Q: The target is the Metanogen output domain-containing protein from Alistipes, possibly a single domain of it: MKSWFRGFEQGIADLQPQQREVLFRACAVNCVHGGPFGLYRSLFEAAEGDLDRFFVKIDELEGVRGESVCAGREYNLCFEACSCALHRAGCVNTPMLCECSRQSVLYVMSEFWPDRKFGVEVRASILRGAYECVLNVRVE

The starting design is an 83-residue minibinder: SEELRERLEELLEELEDMQAAYAILSGANFDVMRELLEDEDDPERNEETYNALRRVFLGLRAGYDERKEELEAEIAEVRAALA

Backbone model:
């Protein structure tokens, strides 16, 4: 971990959960529009707006796969590696970065299906020692 | 020398990665955060949230500025040695 980022790590650890959500939602929106949003949009269009088909088509992306837990209601996104730019650059190695990933998925789902509510949970995280990152997506 | 060129490449890569990470945090944070906070019903809690986030970013900026200065000085030293 790079020392210049240690103050940031301590700062986010001291935030209340709701404050952390605001921070990482802003970061997530900025990050996902740097490229991933376009990829997800192409899959959404190819799936013709169908939620089940969207998660099947996730497998077309490199380094990630979709799993249906309960058709129409619950899915998993499984990432082979942490995609956070802060982690990739070696700046930060705290599990709290998973909030950025959670907010990214929540934002994307809400943009494509604005009439639905989604819950997103981090079920497994490479930053917490797991083999892969698993984000559970539920229709609420 | 090959060692110096390799070191220069490593320093430039670190600087580039650090700048990209900083841009993610600084470039979108205030506009999006302002929008999100404006949707809340609790002005006192919004102020507390804004101030807490501001302290985090001030600390980040201070650390970023310090490390950036260090990297730029090392890059200049290596470039001078290669000249």
């Amino acid at each position: 971990m790079k020392s210049w980022f240690r103050g940031f790590e301590q700062g986010i650890a001291d935030l209340q959960p709701q404050q952390r959500e605001v921070l990482f939602r802003a970061c997530a929106v900025n990050c996902v529009h740097g490229g991933p949003f376009g990829l997800y949009r192409s899959l959404f269009e190819a799936a013709e707006g169908d939620l089940d088909r969207f998660f099947v088509k996730i497998d077309e992306l490199e380094g990630v796969r979709g799993e249906s837990v309960c058709a129409g209601r619950e899915y998993n996104l499984c990432f082979e590696a942490c995609s956070c730019a802060l982690h990739r650059a070696g700046c930060v190695n705290t599990p709290m970065l998973c909030e950025c990933s959670r907010q990214s998925v929540l934002y994307v789902m809400s943009e494509f299906w604005p009439d639905r509510k989604f819950g997103v949970e981090v079920r497994a995280s490479i930053l917490r020692g797991a083999y892969e990152c698993v984000l559970n997506v539920r229709v609420e | 020398s090959e060692e110096l060129r390799e070191r220069l490449e490593e320093l430039l890569e670190e600087l580039e990665d650090m700048q990209a990470a900083y841009a993610i945090l600084s470039g979108a944070n205030f506009d999006v955060m302002r929008e999100l906070l404006e949707d809340e019903d609790d002005p006192e809690r919004n102020e507390e949230t804004y101030n807490a986030l501001r302290r985090v970013f001030l600390g980040l900026r201070a650390g970023y500025d310090e490390r950036k200065e260090e990297l730029e000085a090392e890059i200049a030293e290596v470039r001078a040695a290669l000249a």

Where do they meet?

A: Binder helices 1 and 2 cover a largely hydrophobic patch that includes target W4, F5, F8, L15, V22, L23 and L86, with polar Q19 alongside. All structures and outcomes here are computed rather than measured, each effect on binding reflecting how a structure prediction model rates the interface.

Q: What does M33D/R45K/A52N do to the binder?

A: In the parent sequence, meaning the best design so far, M33 rests on target V22, R45 grazes Q18, and A52 grazes L15 and Q19. The mutant ranks lower and has no reliable placement. Putting a charge against V22 may be costly, though that substitution is not tested alone.

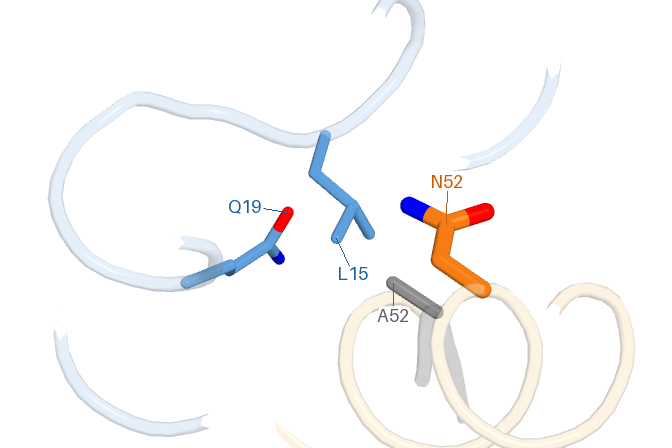
A52N beside target L15 and Q19, with the old side chain gray, the new one orange and target residues blue. Dashes in these pictures mark polar contacts in a single prediction; the description keeps to bonds found in a majority of the models.

Q: What about L36Y?

A: L36, on helix 1, lies against target R25. Predicted binding is reduced. The model cannot settle on a bound arrangement, perhaps because the larger ring fits poorly beside the arginine.

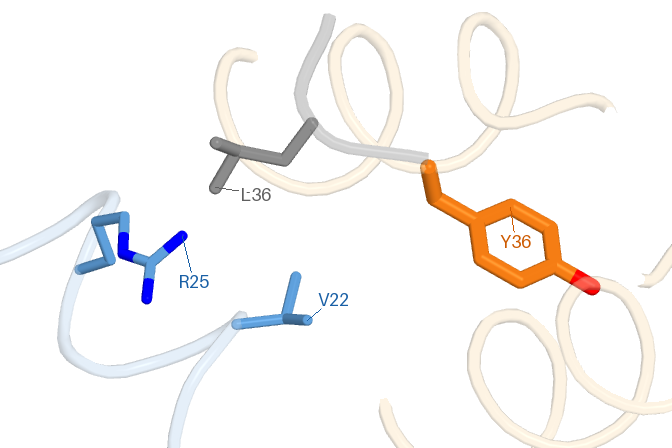
L36Y laid onto the parent's pose, with target V22 and R25.

Q: And Y64F?

A: Y64, on helix 2, contacts target W4. This mutant is a poorer predicted binder, with an uncertain pose. Only a hydroxyl is removed, and the contacts do not explain why it matters.

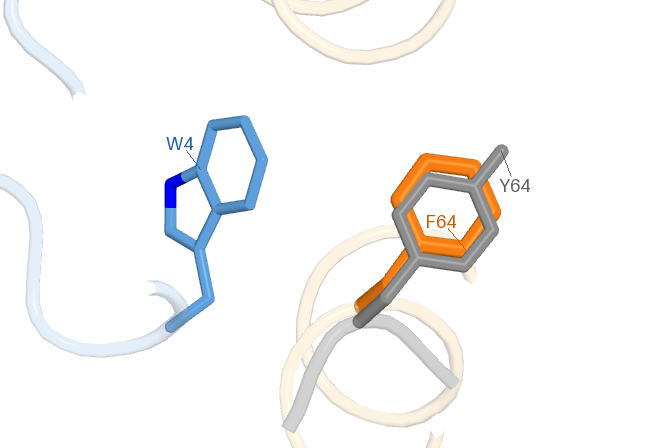
Y64F next to target W4.

Q: How does E48N/A52L fare?

A: Both sit on helix 2, where E48 brushes target Q19 and A52 brushes L15 and Q19. The pair is inferior by the score, and its docking is unreliable. Position 52 may have little room, although E48N could also be responsible.

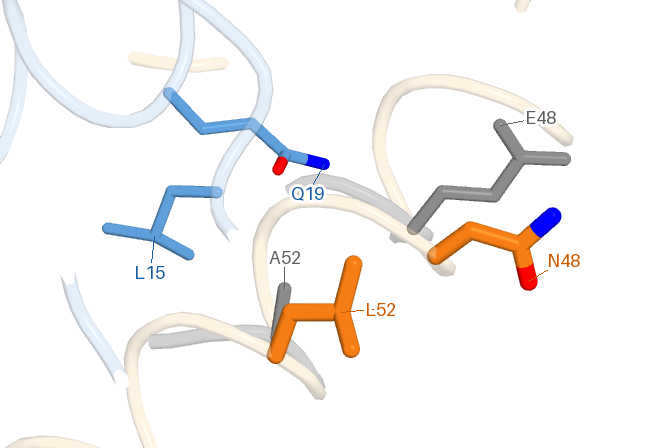
E48N/A52L laid onto the parent's pose, with target L15 and Q19.

Q: What happens with R67A?

A: R67, on helix 2, leans on target W4. The substitution is predicted to impair binding, so the starting design remains the parent sequence. No dependable pose emerges; alanine is probably too short to cover the tryptophan ring as arginine does.

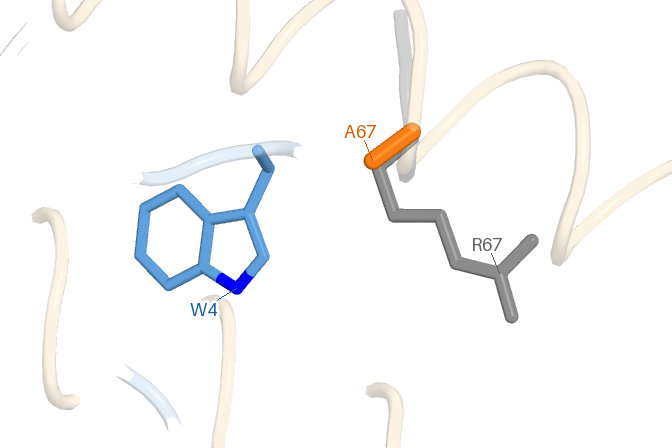
R67A next to target W4.

Q: And T49D/L53Y?

A: On helix 2, T49 touches target Q19, while L53 touches L15, V22 and L23. The mutant ranks far higher and becomes the parent sequence. D49 hydrogen-bonds to Q19, and Y53 lies against L15 and Q19 while hydrogen-bonding to the Q19 backbone. Binder A21 also gains contact with target W4. The new bonds plausibly fix helix 2 in place while the tyrosine ring keeps some hydrophobic contact, but the credit cannot be divided between the substitutions.

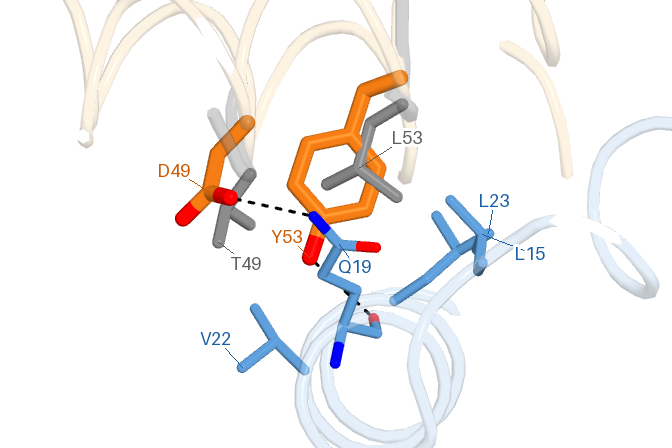
T49D/L53Y with target L15, Q19, V22 and L23.

Q: What does A52E/G59S do?

A: These helix 2 residues make only glancing contact, A52 with target L15 and Q19, and G59 with G7 and F8. Predicted binding is sharply reduced, and the binder's position is uncertain. Every mutant that enlarges A52 loses ground, which suggests tight space, though each carries other substitutions.

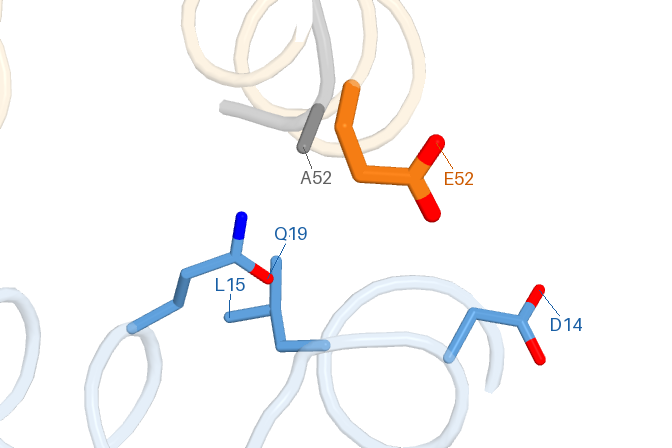
A52E laid onto the parent's pose, with target D14, L15 and Q19.

Q: How about E14W/A28M/G63W?

A: On helix 1, E14 contacts target K2, and A28 sits against A26 and C27. G63, on helix 2, skims target W4. This is a much poorer predicted binder, without a trustworthy pose. Three bulky replacements may hold the helices away from the target.

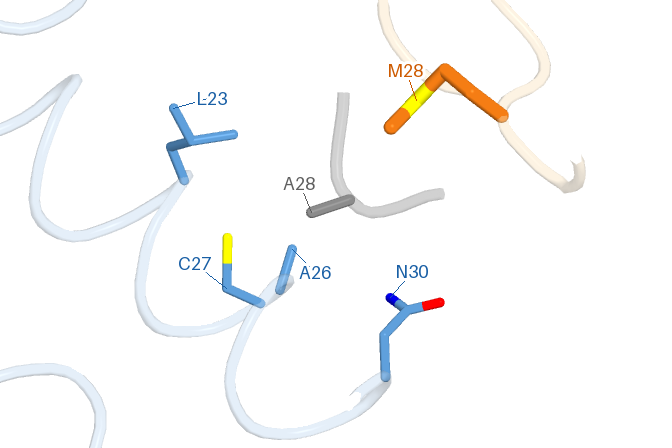
A28M laid onto the parent's pose, with target L23, A26, C27 and N30.

Q: And D17I/L25V/A28W?

A: Along helix 1, D17 meets target A89, L25 meets F8 and L86, and A28 meets A26 and C27. The mutant ranks far lower and cannot be placed with confidence. Tryptophan may crowd position 28 while valine leaves a gap at 25, but neither effect is isolated.

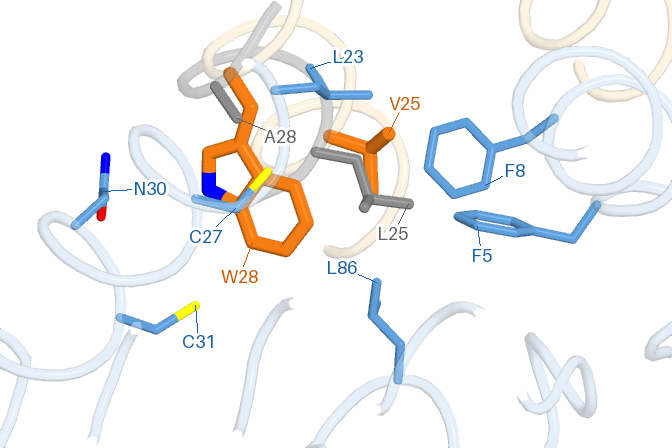
L25V/A28W with target F5, F8, L23, C27, N30, C31 and L86.

Q: What comes of N29L?

A: N29, on helix 1, only just reaches target F8 and L23. Predicted binding is improved, and N29L joins the parent sequence. L29 now rests on L23, so a nonpolar side chain probably suits this spot better than an amide that needs hydrogen-bond partners. Elsewhere, binder M18 gains target F5 and C91, and Y64 gains F5, while M18, A21 and L60 lose W4.

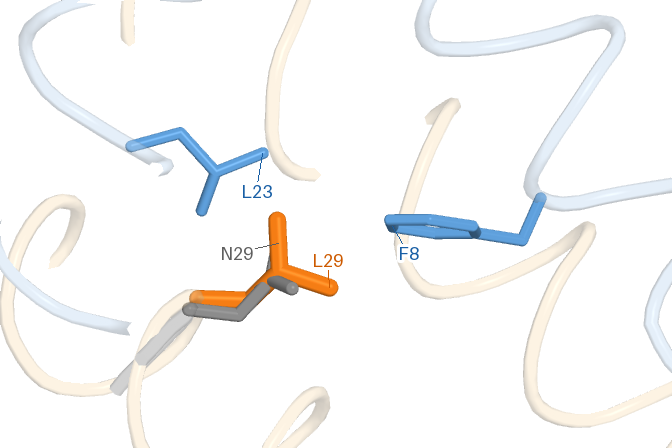
N29L with target F8 and L23.

Q: What about L25F/R45Q?

A: At this point binder L25 touches target F5, F8 and L86, and R45 has no lasting contact. The mutant is inferior by the score. F25 keeps those partners and adds C27, and the backbone of binder I24 hydrogen-bonds to target N30. Binder M18 and Y64 gain target W4, but M18 loses F5 and C91, and A21 loses C91. That rearrangement or the loss of the arginine's charge could be the cost; the contacts do not settle it.

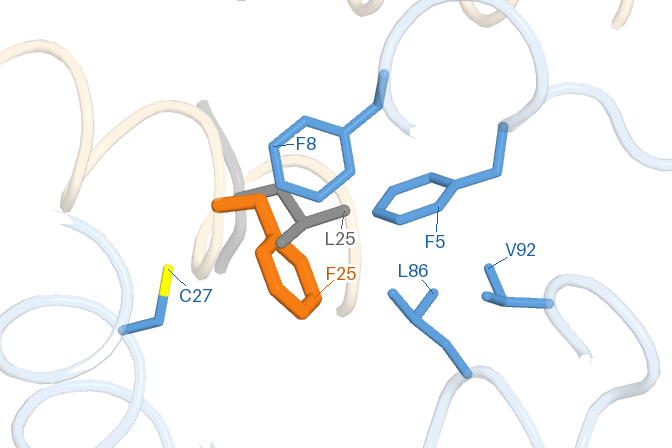
L25F with target F5, F8, C27, L86 and V92.

Q: How does A21V/A28V/Y53N fare?

A: Binder A21 nestles against target F5, L86 and C91, and A28 against A26 and C27. Y53 contacts target L15 and Q19 and bonds to the Q19 backbone. The set is predicted to impair binding severely, leaving no reliable pose. Branched valines may crowd the alanine sites, and asparagine is probably too short to do the tyrosine's job.

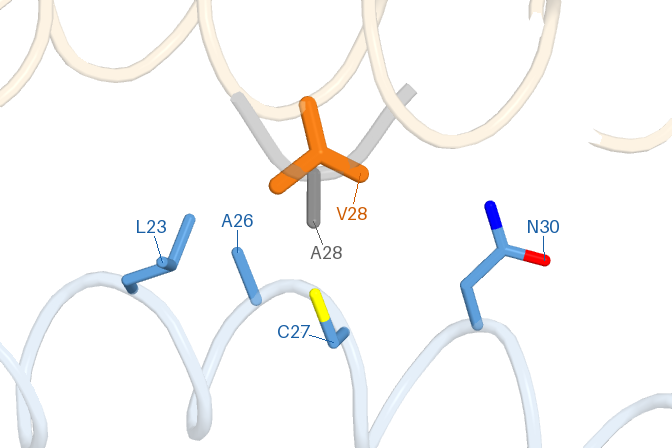
A28V with target L23, A26, C27 and N30.

Q: And L12E/S26A?

A: Neither helix 1 residue touches the target consistently. Predicted binding is essentially unchanged, and the parent sequence stays as it is. The replacements also lack stable contacts, which probably explains the tolerance.

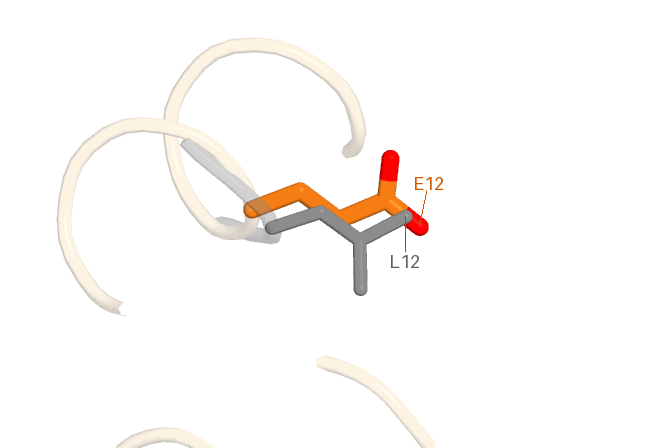
L12E, with no target residue close enough to draw.

Q: What does L37A do?

A: L37, on helix 1, has no regular partner on the target. The mutant ranks about the same and is not carried forward. A37 has none either, so the interface seems not to depend on this side chain.

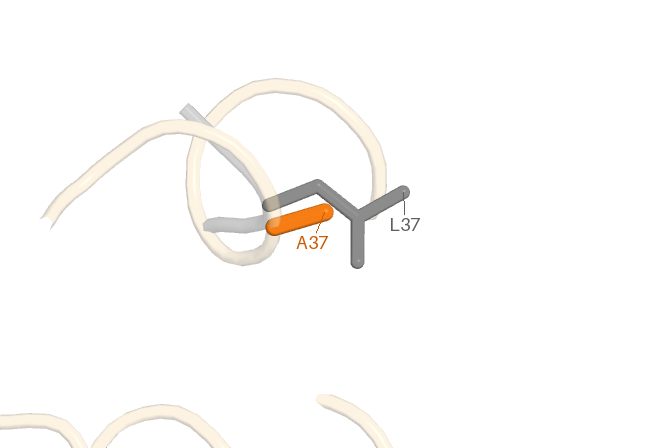
L37A, with no target residue near enough to show.

Q: What about E16S/L25F/F30L?

A: Of these helix 1 residues, only L25 steadily touches the target, at F5, F8 and L86. The mutant is superior by the score and becomes the parent sequence. F25 lies against target C27 and L86, while S16 and L30 make no persistent contact. Binder I24 gains packing and a backbone hydrogen bond with target N30 but loses L86. Binder A21 trades target C91 for A85, and M18 loses F5.

Since L25F/R45Q ranks lower despite also forming the N30 bond, neither phenylalanine nor that bond guarantees a gain. The accompanying substitutions appear to matter, perhaps by changing how helix 1 settles.

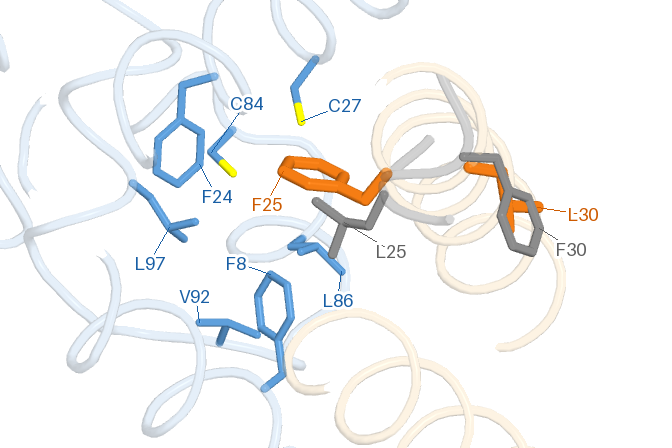
L25F/F30L with target F8, F24, C27, C84, L86, V92 and L97.

Q: And D49I?

A: D49, on helix 2, hydrogen-bonds to target Q19. Predicted binding is greatly reduced. I49 still touches Q19, but its side chain cannot hydrogen-bond. Binder F25 gains target F24, and binder E66 loses W4. As a single substitution, this suggests that the polar interaction at position 49 is worth more than simple packing.

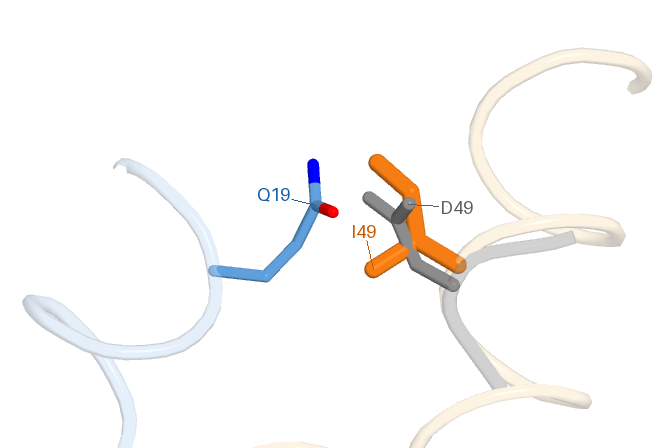
D49I next to target Q19.

Q: Which design comes out best overall?

A: The one carrying E16S/L25F/N29L/F30L/T49D/L53Y, a far better predicted binder than the start, with a confidently modelled interface: SEELRERLEELLEELSDMQAAYAIFSGALLDVMRELLEDEDDPERNEEDYNAYRRVFLGLRAGYDERKEELEAEIAEVRAALA

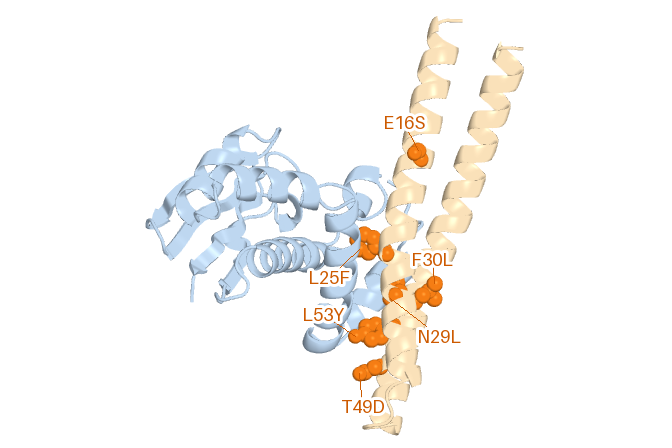
The whole final complex, with the target pale blue, the binder pale orange and side chains that differ from the start as orange spheres.

Q: What does this target want from a binder?

A: The predictions favor a hydrophobic core with polar anchors around it. On helix 2, they favor aspartate at 49 and tyrosine at 53, both hydrogen-bonding to target Q19. Nonpolar V56 and L60 cover the area around target F8, and Y64 meets F5. Binder E66, R67 and E70 gather around target W4, with E70 hydrogen-bonding to it and forming a salt bridge with K2.

On helix 1, they favor leucine at 29 against target L23, and a sizeable hydrophobic residue at 25 against L86, with phenylalanine favored only in some company. Alanines at 21 and 28 sit close to the target, and the backbone of binder I24 bonds to target N30.

They disfavor isoleucine at 49, tyrosine at 36, phenylalanine at 64 and alanine at 67. Enlarging binder A21, A28 or A52 also looks risky, though that evidence comes only from combined substitutions. Binder positions 12, 26 and 37 tolerate the changes tried, with no predicted gain.